# Side-chain edits in a minibinder against DSY2577

The target is the UPF0102 protein DSY2577 from *Desulfitobacterium hafniense*.

Target sequence: MSEHRQALGRYGEELAVKHIRQAGLTVLECNYRCPLGEMDIIAREGETIIFIEVRTRSTGSRGWGEESITAKKRERLYRIATHYLKYRNYKEWPSLRFDLIAIRCQDQEGKQPDIIWIRGI

Starting binder sequence: MKNEMSIDPVLYNPILQGLMIAIHAGKKNMEKATKKEIKKRKKRYKKNGQEKYYPYYKKALKKAVKIYKNGGSEDDIFKYIRKFVKKAKKELGQ

In silico complex, binder last:
Amino acid sequence: MSEHRQALGRYGEELAVKHIRQAGLTVLECNYRCPLGEMDIIAREGETIIFIEVRTRSTGSRGWGEESITAKKRERLYRIATHYLKYRNYKEWPSLRFDLIAIRCQDQEGKQPDIIWIRGI
Amino acid sequence: MKNEMSIDPVLYNPILQGLMIAIHAGKKNMEKATKKEIKKRKKRYKKNGQEKYYPYYKKALKKAVKIYKNGGSEDDIFKYIRKFVKKAKKELGQ
Repeated sequence: MSEHRQALGRYGEELAVKHIRQAGLTVLECNYRCPLGEMDIIAREGETIIFIEVRTRSTGSRGWGEESITAKKRERLYRIATHYLKYRNYKEWPSLRFDLIAIRCQDQEGKQPDIIWIRGI
Repeated sequence: MKNEMSIDPVLYNPILQGLMIAIHAGKKNMEKATKKEIKKRKKRYKKNGQEKYYPYYKKALKKAVKIYKNGGSEDDIFKYIRKFVKKAKKELGQ
């Protein structure tokens, strides 16, 4: 995939981190990878661990990427979360939440991106 | 955009999370952990105006944990939960 698409993704993730920190969340990890898949941002809100997928779109894309997540995607997210909690040696597992942050970047310089944060996908 | 909520975040996800917590607690503590999660979720449903999902959540989580205790695989349990949630969506008109 092109370097432009990778740069857009990194920019979107940086915006998402800033956005959730401004909302009072603590970022625990970024770009967590394991044999079962990837997780863009892992954060904490109180005692809840939040696993966040970031979707970045350029101007002109249809929708925000908020389409329903398939059952197999949910099961994969559950397995990745389980792997993370084992990796970090949590003795008592906390409450979990999965969120989506959708970012629509503008093509025009100086324009602010549009950000939608869907809590509990 | 409509303010419709998918049932998956309010039912499917909680069932998966409760199951994960119960399994992690280990077989000696699994029943205690399950009861704790059920009480915790009941309070959260009430706080969020989502009480209608509680009977479905309680039933599904108890059964999923029972399947696990009886030696069912993760795939068997996920299949049960998918089928259960699909039926719940139909009954709830969602």

All structures and binding outcomes here are computed predictions, not measurements.

## Step 1

The binder receives asparagine in place of Pro9, glutamine in place of Asn13 and lysine in place of Met20, all in helix 1. On the target, the proline touches Gly120 and Ile121, the original asparagine hydrogen-bonds to Arg74 and the Ile121 backbone, and the methionine lies against Tyr78, Thr82, Trp93 and Leu96.

Due to these edits, the predicted interaction is severely undermined. No reliable pose emerges, perhaps partly because lysine brings charge into a hydrophobic patch.

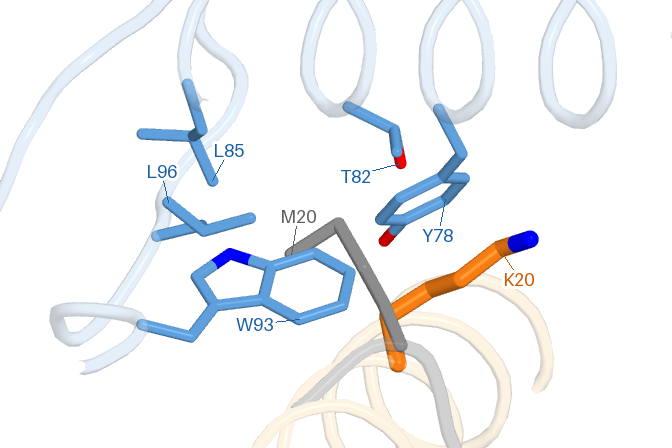
Lysine (orange) in place of binder Met20 (gray), with target residues including Tyr78, Trp93 and Leu96 (blue). Dashes in these pictures mark polar contacts in a single prediction; only those that persist from model to model count as bonds in the text.

## Step 2

The starting design takes phenylalanine in place of both Pro9 and Met20, and glycine in place of Asp75, which grazes target Arg79 from helix 4.

The computed consequence is that binding worsens greatly, with no dependable placement. A rigid ring may fit poorly where methionine bends between target Tyr78 and Trp93, and glycine may destabilize the helix.

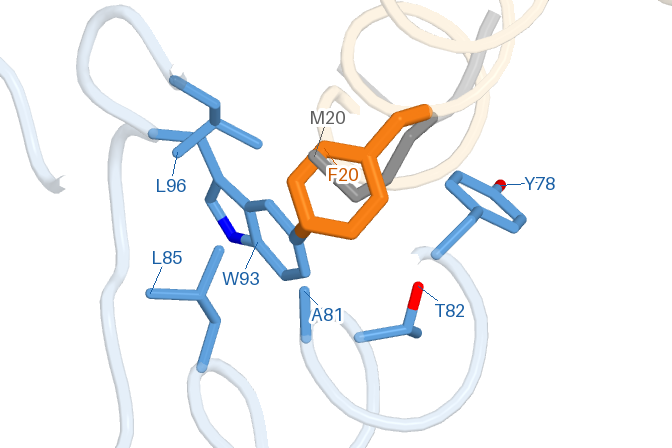
Phenylalanine in place of binder Met20, with target Tyr78, Thr82 and Trp93.

## Step 3

The sole edit is tyrosine in place of His24, a helix 1 residue that touches and hydrogen-bonds to target Trp93.

Predicted affinity following this edit turns out higher, and the variant becomes the baseline. Tyr24 contacts target Thr82, Leu85, Lys86, Tyr90, Glu92 and Trp93, hydrogen-bonding to the Leu85 and Tyr90 backbones. The pose shifts, costing binder Asp8 its salt bridge to target Arg74. The larger ring probably fills the space between the target's helix and loop better.

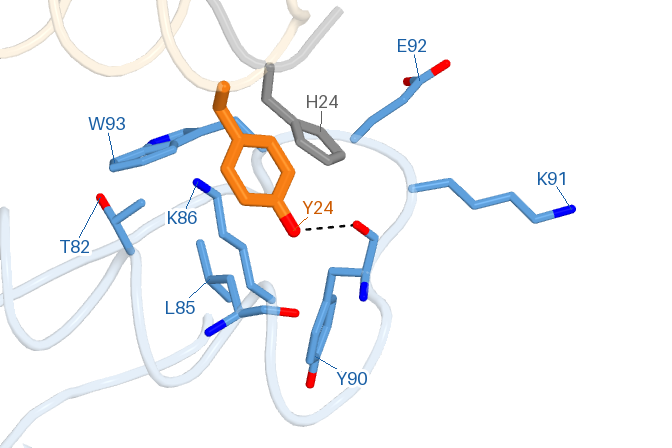
Tyrosine in place of binder His24, with target Leu85, Tyr90 and Trp93.

## Step 4

This step puts asparagine in place of Gln17, phenylalanine in place of Met20 and glutamate in place of Arg82. The first two positions contact target Tyr78, while the arginine, on helix 4, forms a salt bridge with target Glu75.

Were the binder to take on these edits, the expected result would be a large loss of binding. No convincing complex forms, and repulsion between the new glutamate and target Glu75 may contribute.

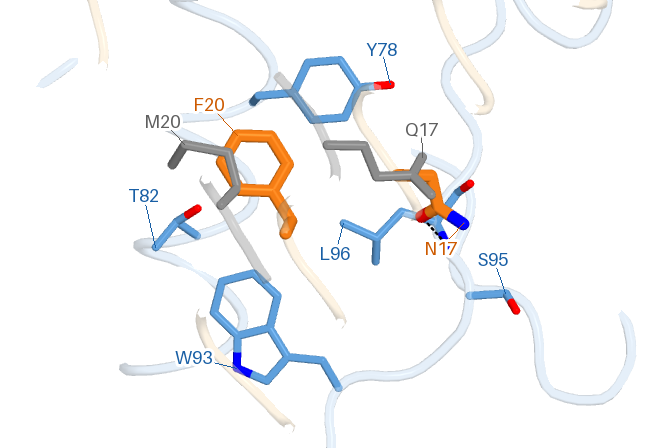
Phenylalanine and asparagine in place of binder Met20 and Gln17, with target Tyr78 and Trp93.

## Step 5

Valine goes in place of Met20, which touches target Tyr78 and Trp93, and isoleucine in place of Glu74, the salt-bridge partner of target Arg79.

The variant's modelled engagement fades sharply, leaving its position uncertain. Valine may be too short to reach the aromatic rings, and isoleucine cannot pair with a charge.

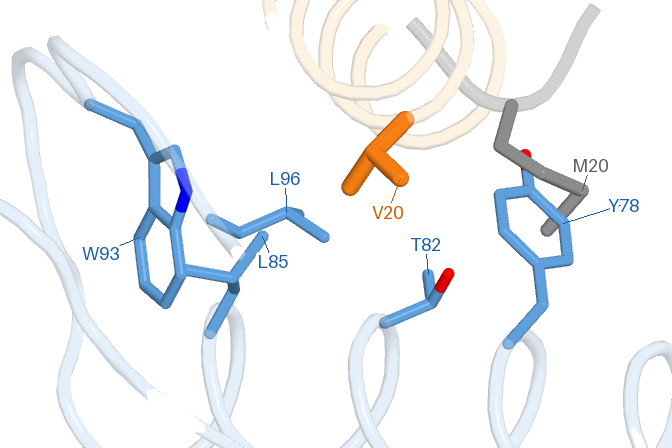
Valine in place of binder Met20, with target Tyr78 and Trp93.

## Step 6

Helix 4 takes glutamine in place of Glu74 and aspartate in place of Arg82, the respective partners of target Arg79 and Glu75.

Due to this pair, the predicted interaction is badly undermined, and no trustworthy pose remains. Neutralizing one charge and reversing the other probably spoils the electrostatic match.

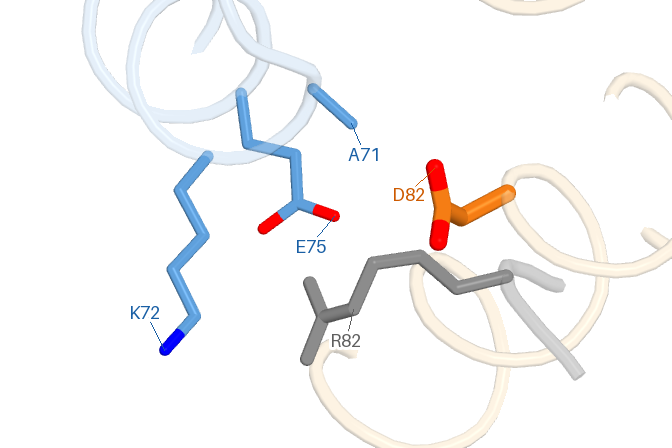
Aspartate in place of binder Arg82, with target Ala71, Lys72 and Glu75.

## Step 7

The edits are phenylalanine in place of both Tyr12 and Tyr24, and alanine in place of Ile21. Binder Tyr12 touches target Ala71 and Arg74 and hydrogen-bonds to Glu75; the other two touch target Trp93.

Their predicted consequence is that binding worsens. Phe12 contacts target Ala71 and Glu75, and Phe24 keeps most of its neighbours, but both hydroxyls' hydrogen bonds vanish. Ala21 still meets target Trp93, possibly covering it less well, though no edit is isolated.

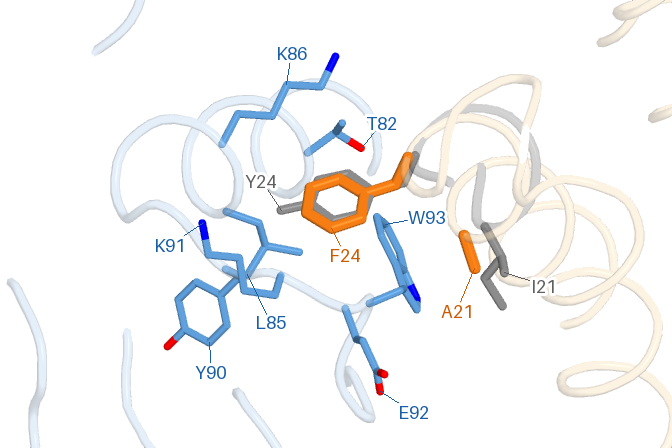
Phenylalanine and alanine in place of binder Tyr24 and Ile21, with target Leu85, Tyr90 and Trp93.

## Step 8

Valine in place of Tyr24, which rests against the target's Tyr90 loop, accompanies leucine in place of Ile7 and tyrosine in place of Phe84, both without steady target contacts.

Computed affinity turns out lower. The pose shifts and Val24 reaches only target Leu85, while the other two stay off the interface. Valine is probably too small for this site.

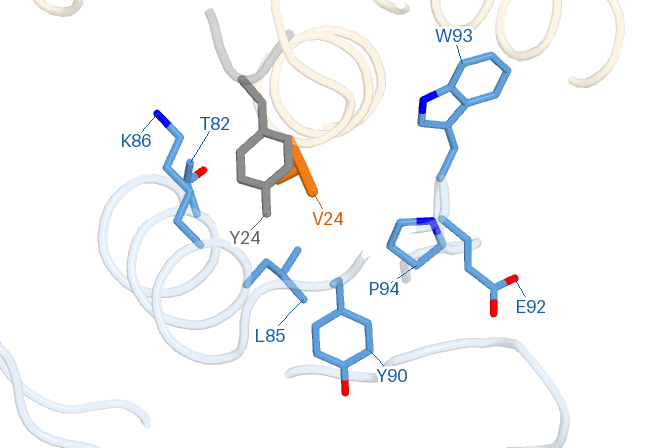
Valine in place of binder Tyr24, with target Leu85, Tyr90 and Trp93.

## Step 9

Leucine stands in place of Asp75 and tyrosine in place of Arg82. In the baseline, these residues form salt bridges with target Arg79 and Glu75, respectively.

Were the binder to adopt both, a heavy loss of binding would be expected. The variant cannot be placed reliably, plausibly because neutral side chains leave those target charges less well matched.

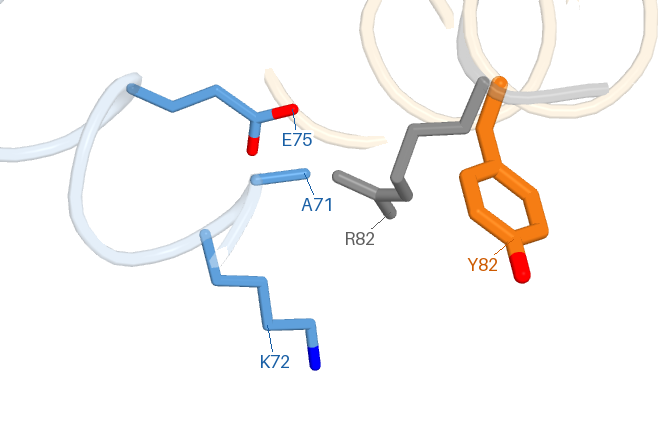
Tyrosine in place of binder Arg82, overlaid on the baseline pose, with target Ala71, Lys72 and Glu75.

## Step 10

The binder takes aspartate in place of Leu16, tryptophan in place of Met20 and tyrosine in place of Phe78. On the target, the leucine touches Arg74, Glu75 and Tyr78, the methionine Tyr78 and Trp93, and the phenylalanine Glu75 and Arg79.

Predicted engagement fades steeply, without a settled pose. Burying aspartate is probably costly, and tryptophan may crowd the interface.

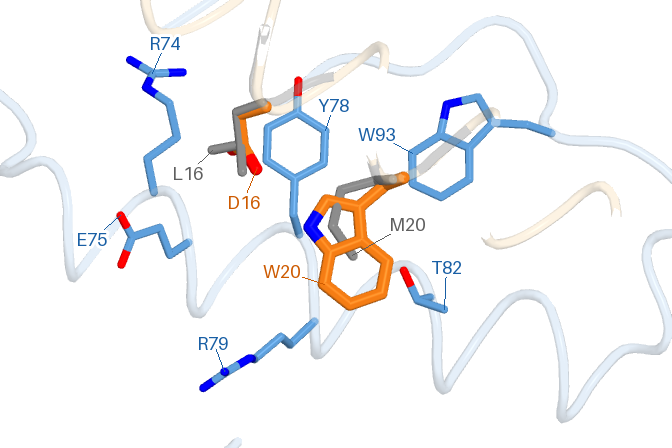
Tryptophan and aspartate in place of binder Met20 and Leu16, overlaid on the baseline pose, with target Arg74, Tyr78 and Trp93.

## Step 11

Glutamine in place of Met5, a loop residue without steady target contact, joins leucine in place of Tyr12, which meets target Ala71, Arg74 and Glu75.

Due to these edits, the modelled interaction is reinforced, and both enter the baseline. Leu12 keeps the packing against target Ala71 and Arg74 without the Glu75 hydrogen bond, and binder Asp8 regains its salt bridge. Gln5 stays off the interface, so leucine's compact fit is the likelier cause, although it is not tested alone.

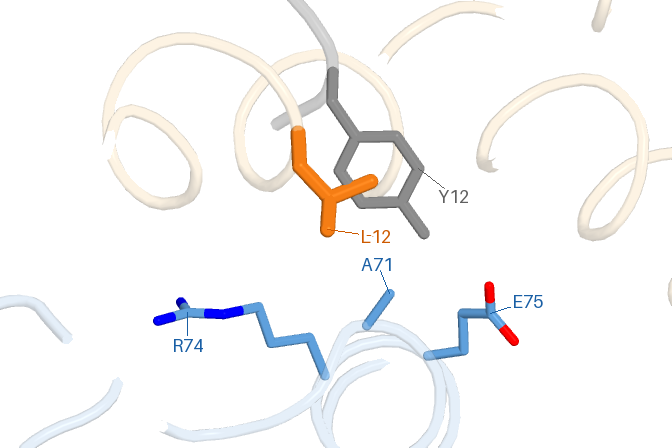
Leucine in place of binder Tyr12, with target Ala71, Arg74 and Glu75.

## Step 12

Glutamate goes in place of Ile21 and serine in place of Tyr24, both neighbours of target Trp93.

The consequence is that predicted binding worsens drastically, and no credible arrangement emerges. A charged residue and a small polar one presumably cannot supply the nonpolar surface that the tryptophan favors.

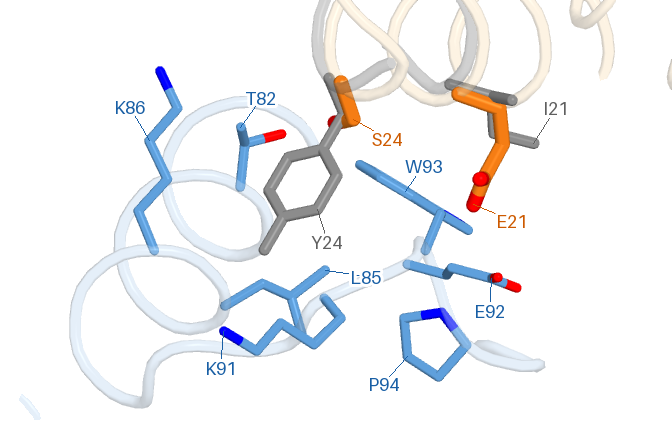
Serine and glutamate in place of binder Tyr24 and Ile21, overlaid on the baseline pose, with target Leu85 and Trp93.

## Step 13

Asparagine in place of Glu74 and arginine in place of Phe78 alter two binder residues that contact target Arg79.

Modelled affinity turns out far lower, with the pose unresolved. Removing an acid while adding a positive charge probably turns attraction to that arginine into repulsion.

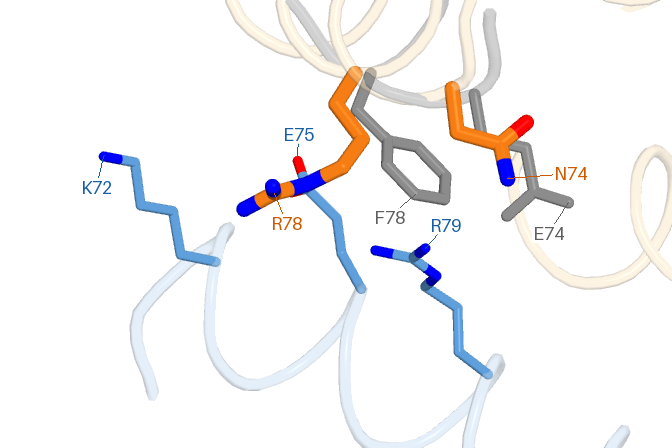
Arginine and asparagine in place of binder Phe78 and Glu74, overlaid on the baseline pose, with target Glu75 and Arg79.

## Step 14

The edits are isoleucine in place of Pro9, glutamate in place of Gln17 and phenylalanine in place of Tyr24. On the target, the proline now only brushes Arg74, Gly120 and Ile121, the glutamine touches Tyr78 and Trp93, and the tyrosine hydrogen-bonds to the Leu85 and Tyr90 backbones.

Were the binder to take these on, predicted binding would improve, so they join the baseline. Ile9 rests against target Ile121, Glu17 adds a hydrogen bond to target Trp93, and Phe24 keeps most packing without the backbone bonds. Either new contact could explain the gain.

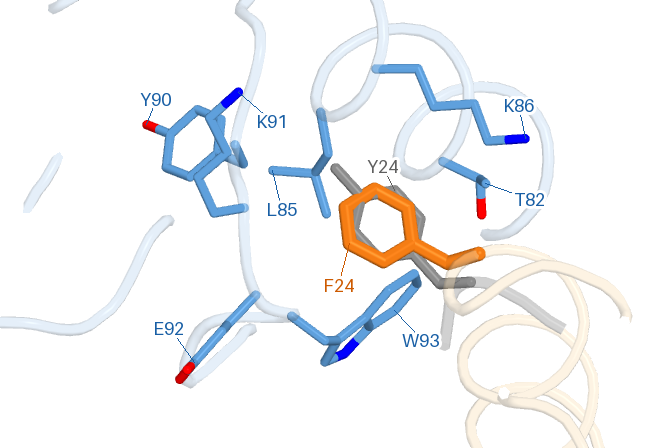
Phenylalanine in place of binder Tyr24, with target Leu85, Tyr90 and Trp93.

## Step 15

Asparagine goes in place of Ile9, beside target Ile121, and lysine in place of Phe24, which touches target Leu85, Lys86, Tyr90, Glu92 and Trp93.

The variant's computed engagement fades greatly, and its placement is unreliable. Polar side chains probably forfeit hydrophobic packing at both ends of the helix 1 contact surface.

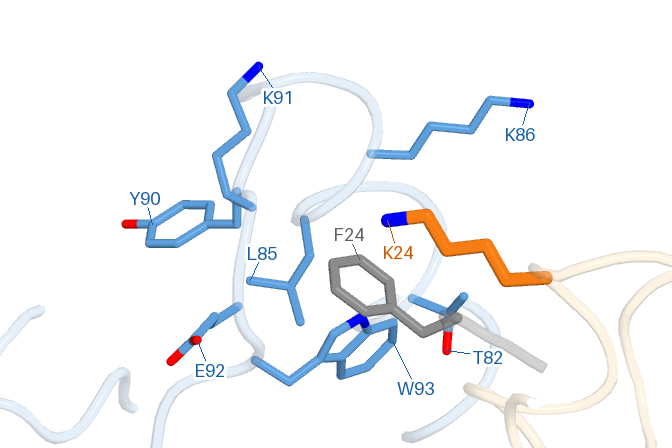
Lysine in place of binder Phe24, with target Leu85, Lys86 and Trp93.

## Step 16

Tyrosine returns in place of Phe24, against the target's Tyr90 loop.

With this edit, the predicted interaction is essentially undisturbed, and the baseline keeps phenylalanine. The backbone hydrogen bonds and the contact with target Thr82 reappear, suggesting that the ring matters more than its hydroxyl. The gain in step 14 therefore probably comes from binder Ile9, Glu17 or both.

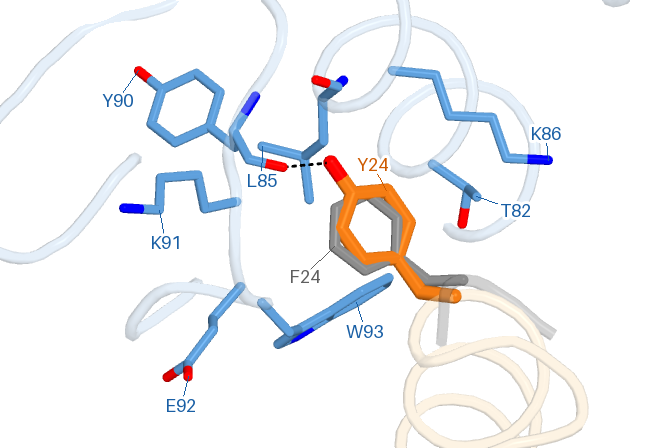
Tyrosine in place of binder Phe24, with target Thr82, Leu85 and Tyr90.

## Step 17

Isoleucine goes in place of both Phe24 and Phe78, and asparagine in place of Arg82. The first ring meets the target's Tyr90 loop; the other two residues contact target Glu75.

In consequence, modelled binding worsens greatly. Ile24 touches only target Thr82 and Trp93, Ile78 trades target Arg79 for Ala71 and Lys72, and Asn82 merely grazes target Ala71. Binder positions 74 and 82 lose their salt bridges, probably compounding the loss of both rings.

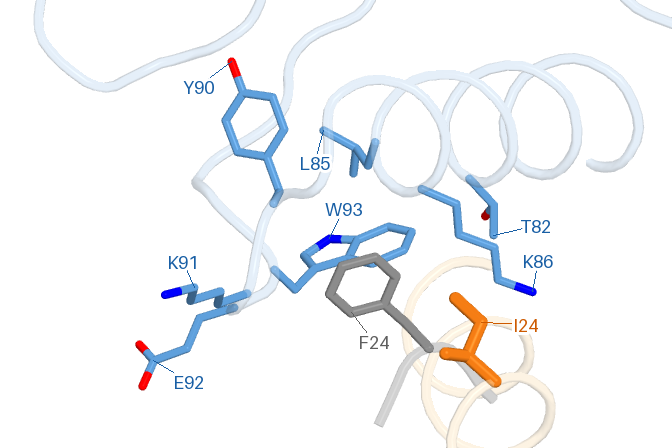
Isoleucine in place of binder Phe24, with target Thr82, Tyr90 and Trp93.

## Step 18

Arginine stands in place of Glu74, the partner of target Arg79, and tyrosine in place of Phe78, which lies across target Glu75 and Arg79.

Predicted affinity turns out far lower. The tyrosine preserves the ring's contacts, whereas the new arginine sits close to target Arg79, making charge repulsion the likelier cause.

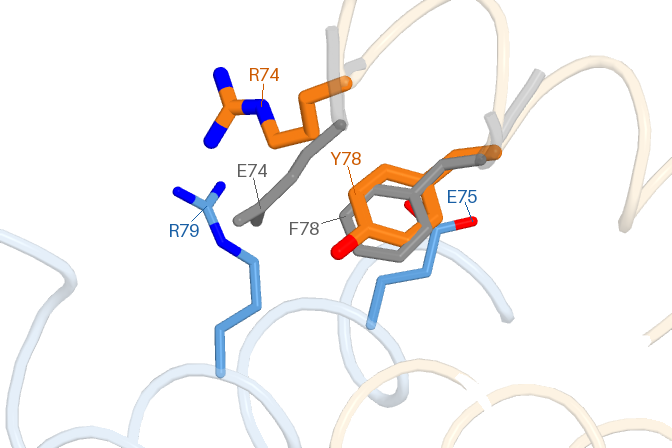
Tyrosine and arginine in place of binder Phe78 and Glu74, with target Glu75 and Arg79.

## The resulting design and the target's preferences

The best design comes from step 14 and is predicted to bind far better than the start, in a confidently modelled pose. Its new residues are Gln5, Ile9, Leu12, Glu17 and Phe24.

Final binder sequence: MKNEQSIDIVLLNPILEGLMIAIFAGKKNMEKATKKEIKKRKKRYKKNGQEKYYPYYKKALKKAVKIYKNGGSEDDIFKYIRKFVKKAKKELGQ

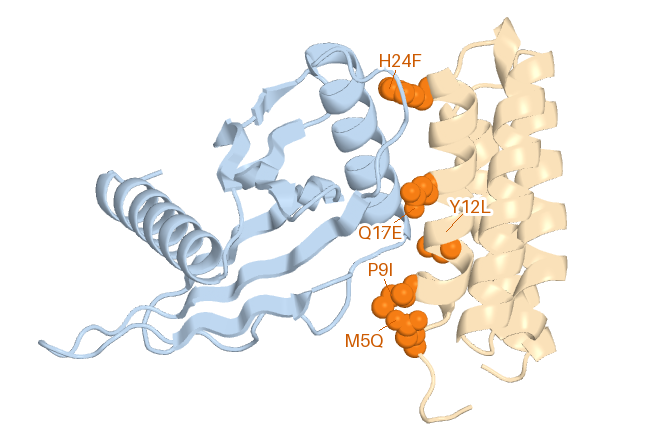
The final complex, with the target pale blue, the binder pale orange and side chains that differ from the start as orange spheres.

The predictions favor a largely hydrophobic face on binder helix 1. The clearest preference is for phenylalanine or tyrosine at position 24, against target Leu85, Tyr90 and Trp93. Evidence elsewhere comes from combined edits, which support keeping binder Leu16, Met20 and Ile21 over target Tyr78 and Trp93, with aliphatic residues at positions 9 and 12. Binder Asn13 and Glu17 supply hydrogen bonds alongside this packing.

On helix 4, the predictions favor complementary charges flanking the ring of binder Phe78: an acid at position 74 for target Arg79, and arginine at 82 for target Glu75. They disfavor neutralizing or reversing those charges, replacing the flexible Met20, adding charge at position 16 or 21, and putting small or nonaromatic side chains at 24.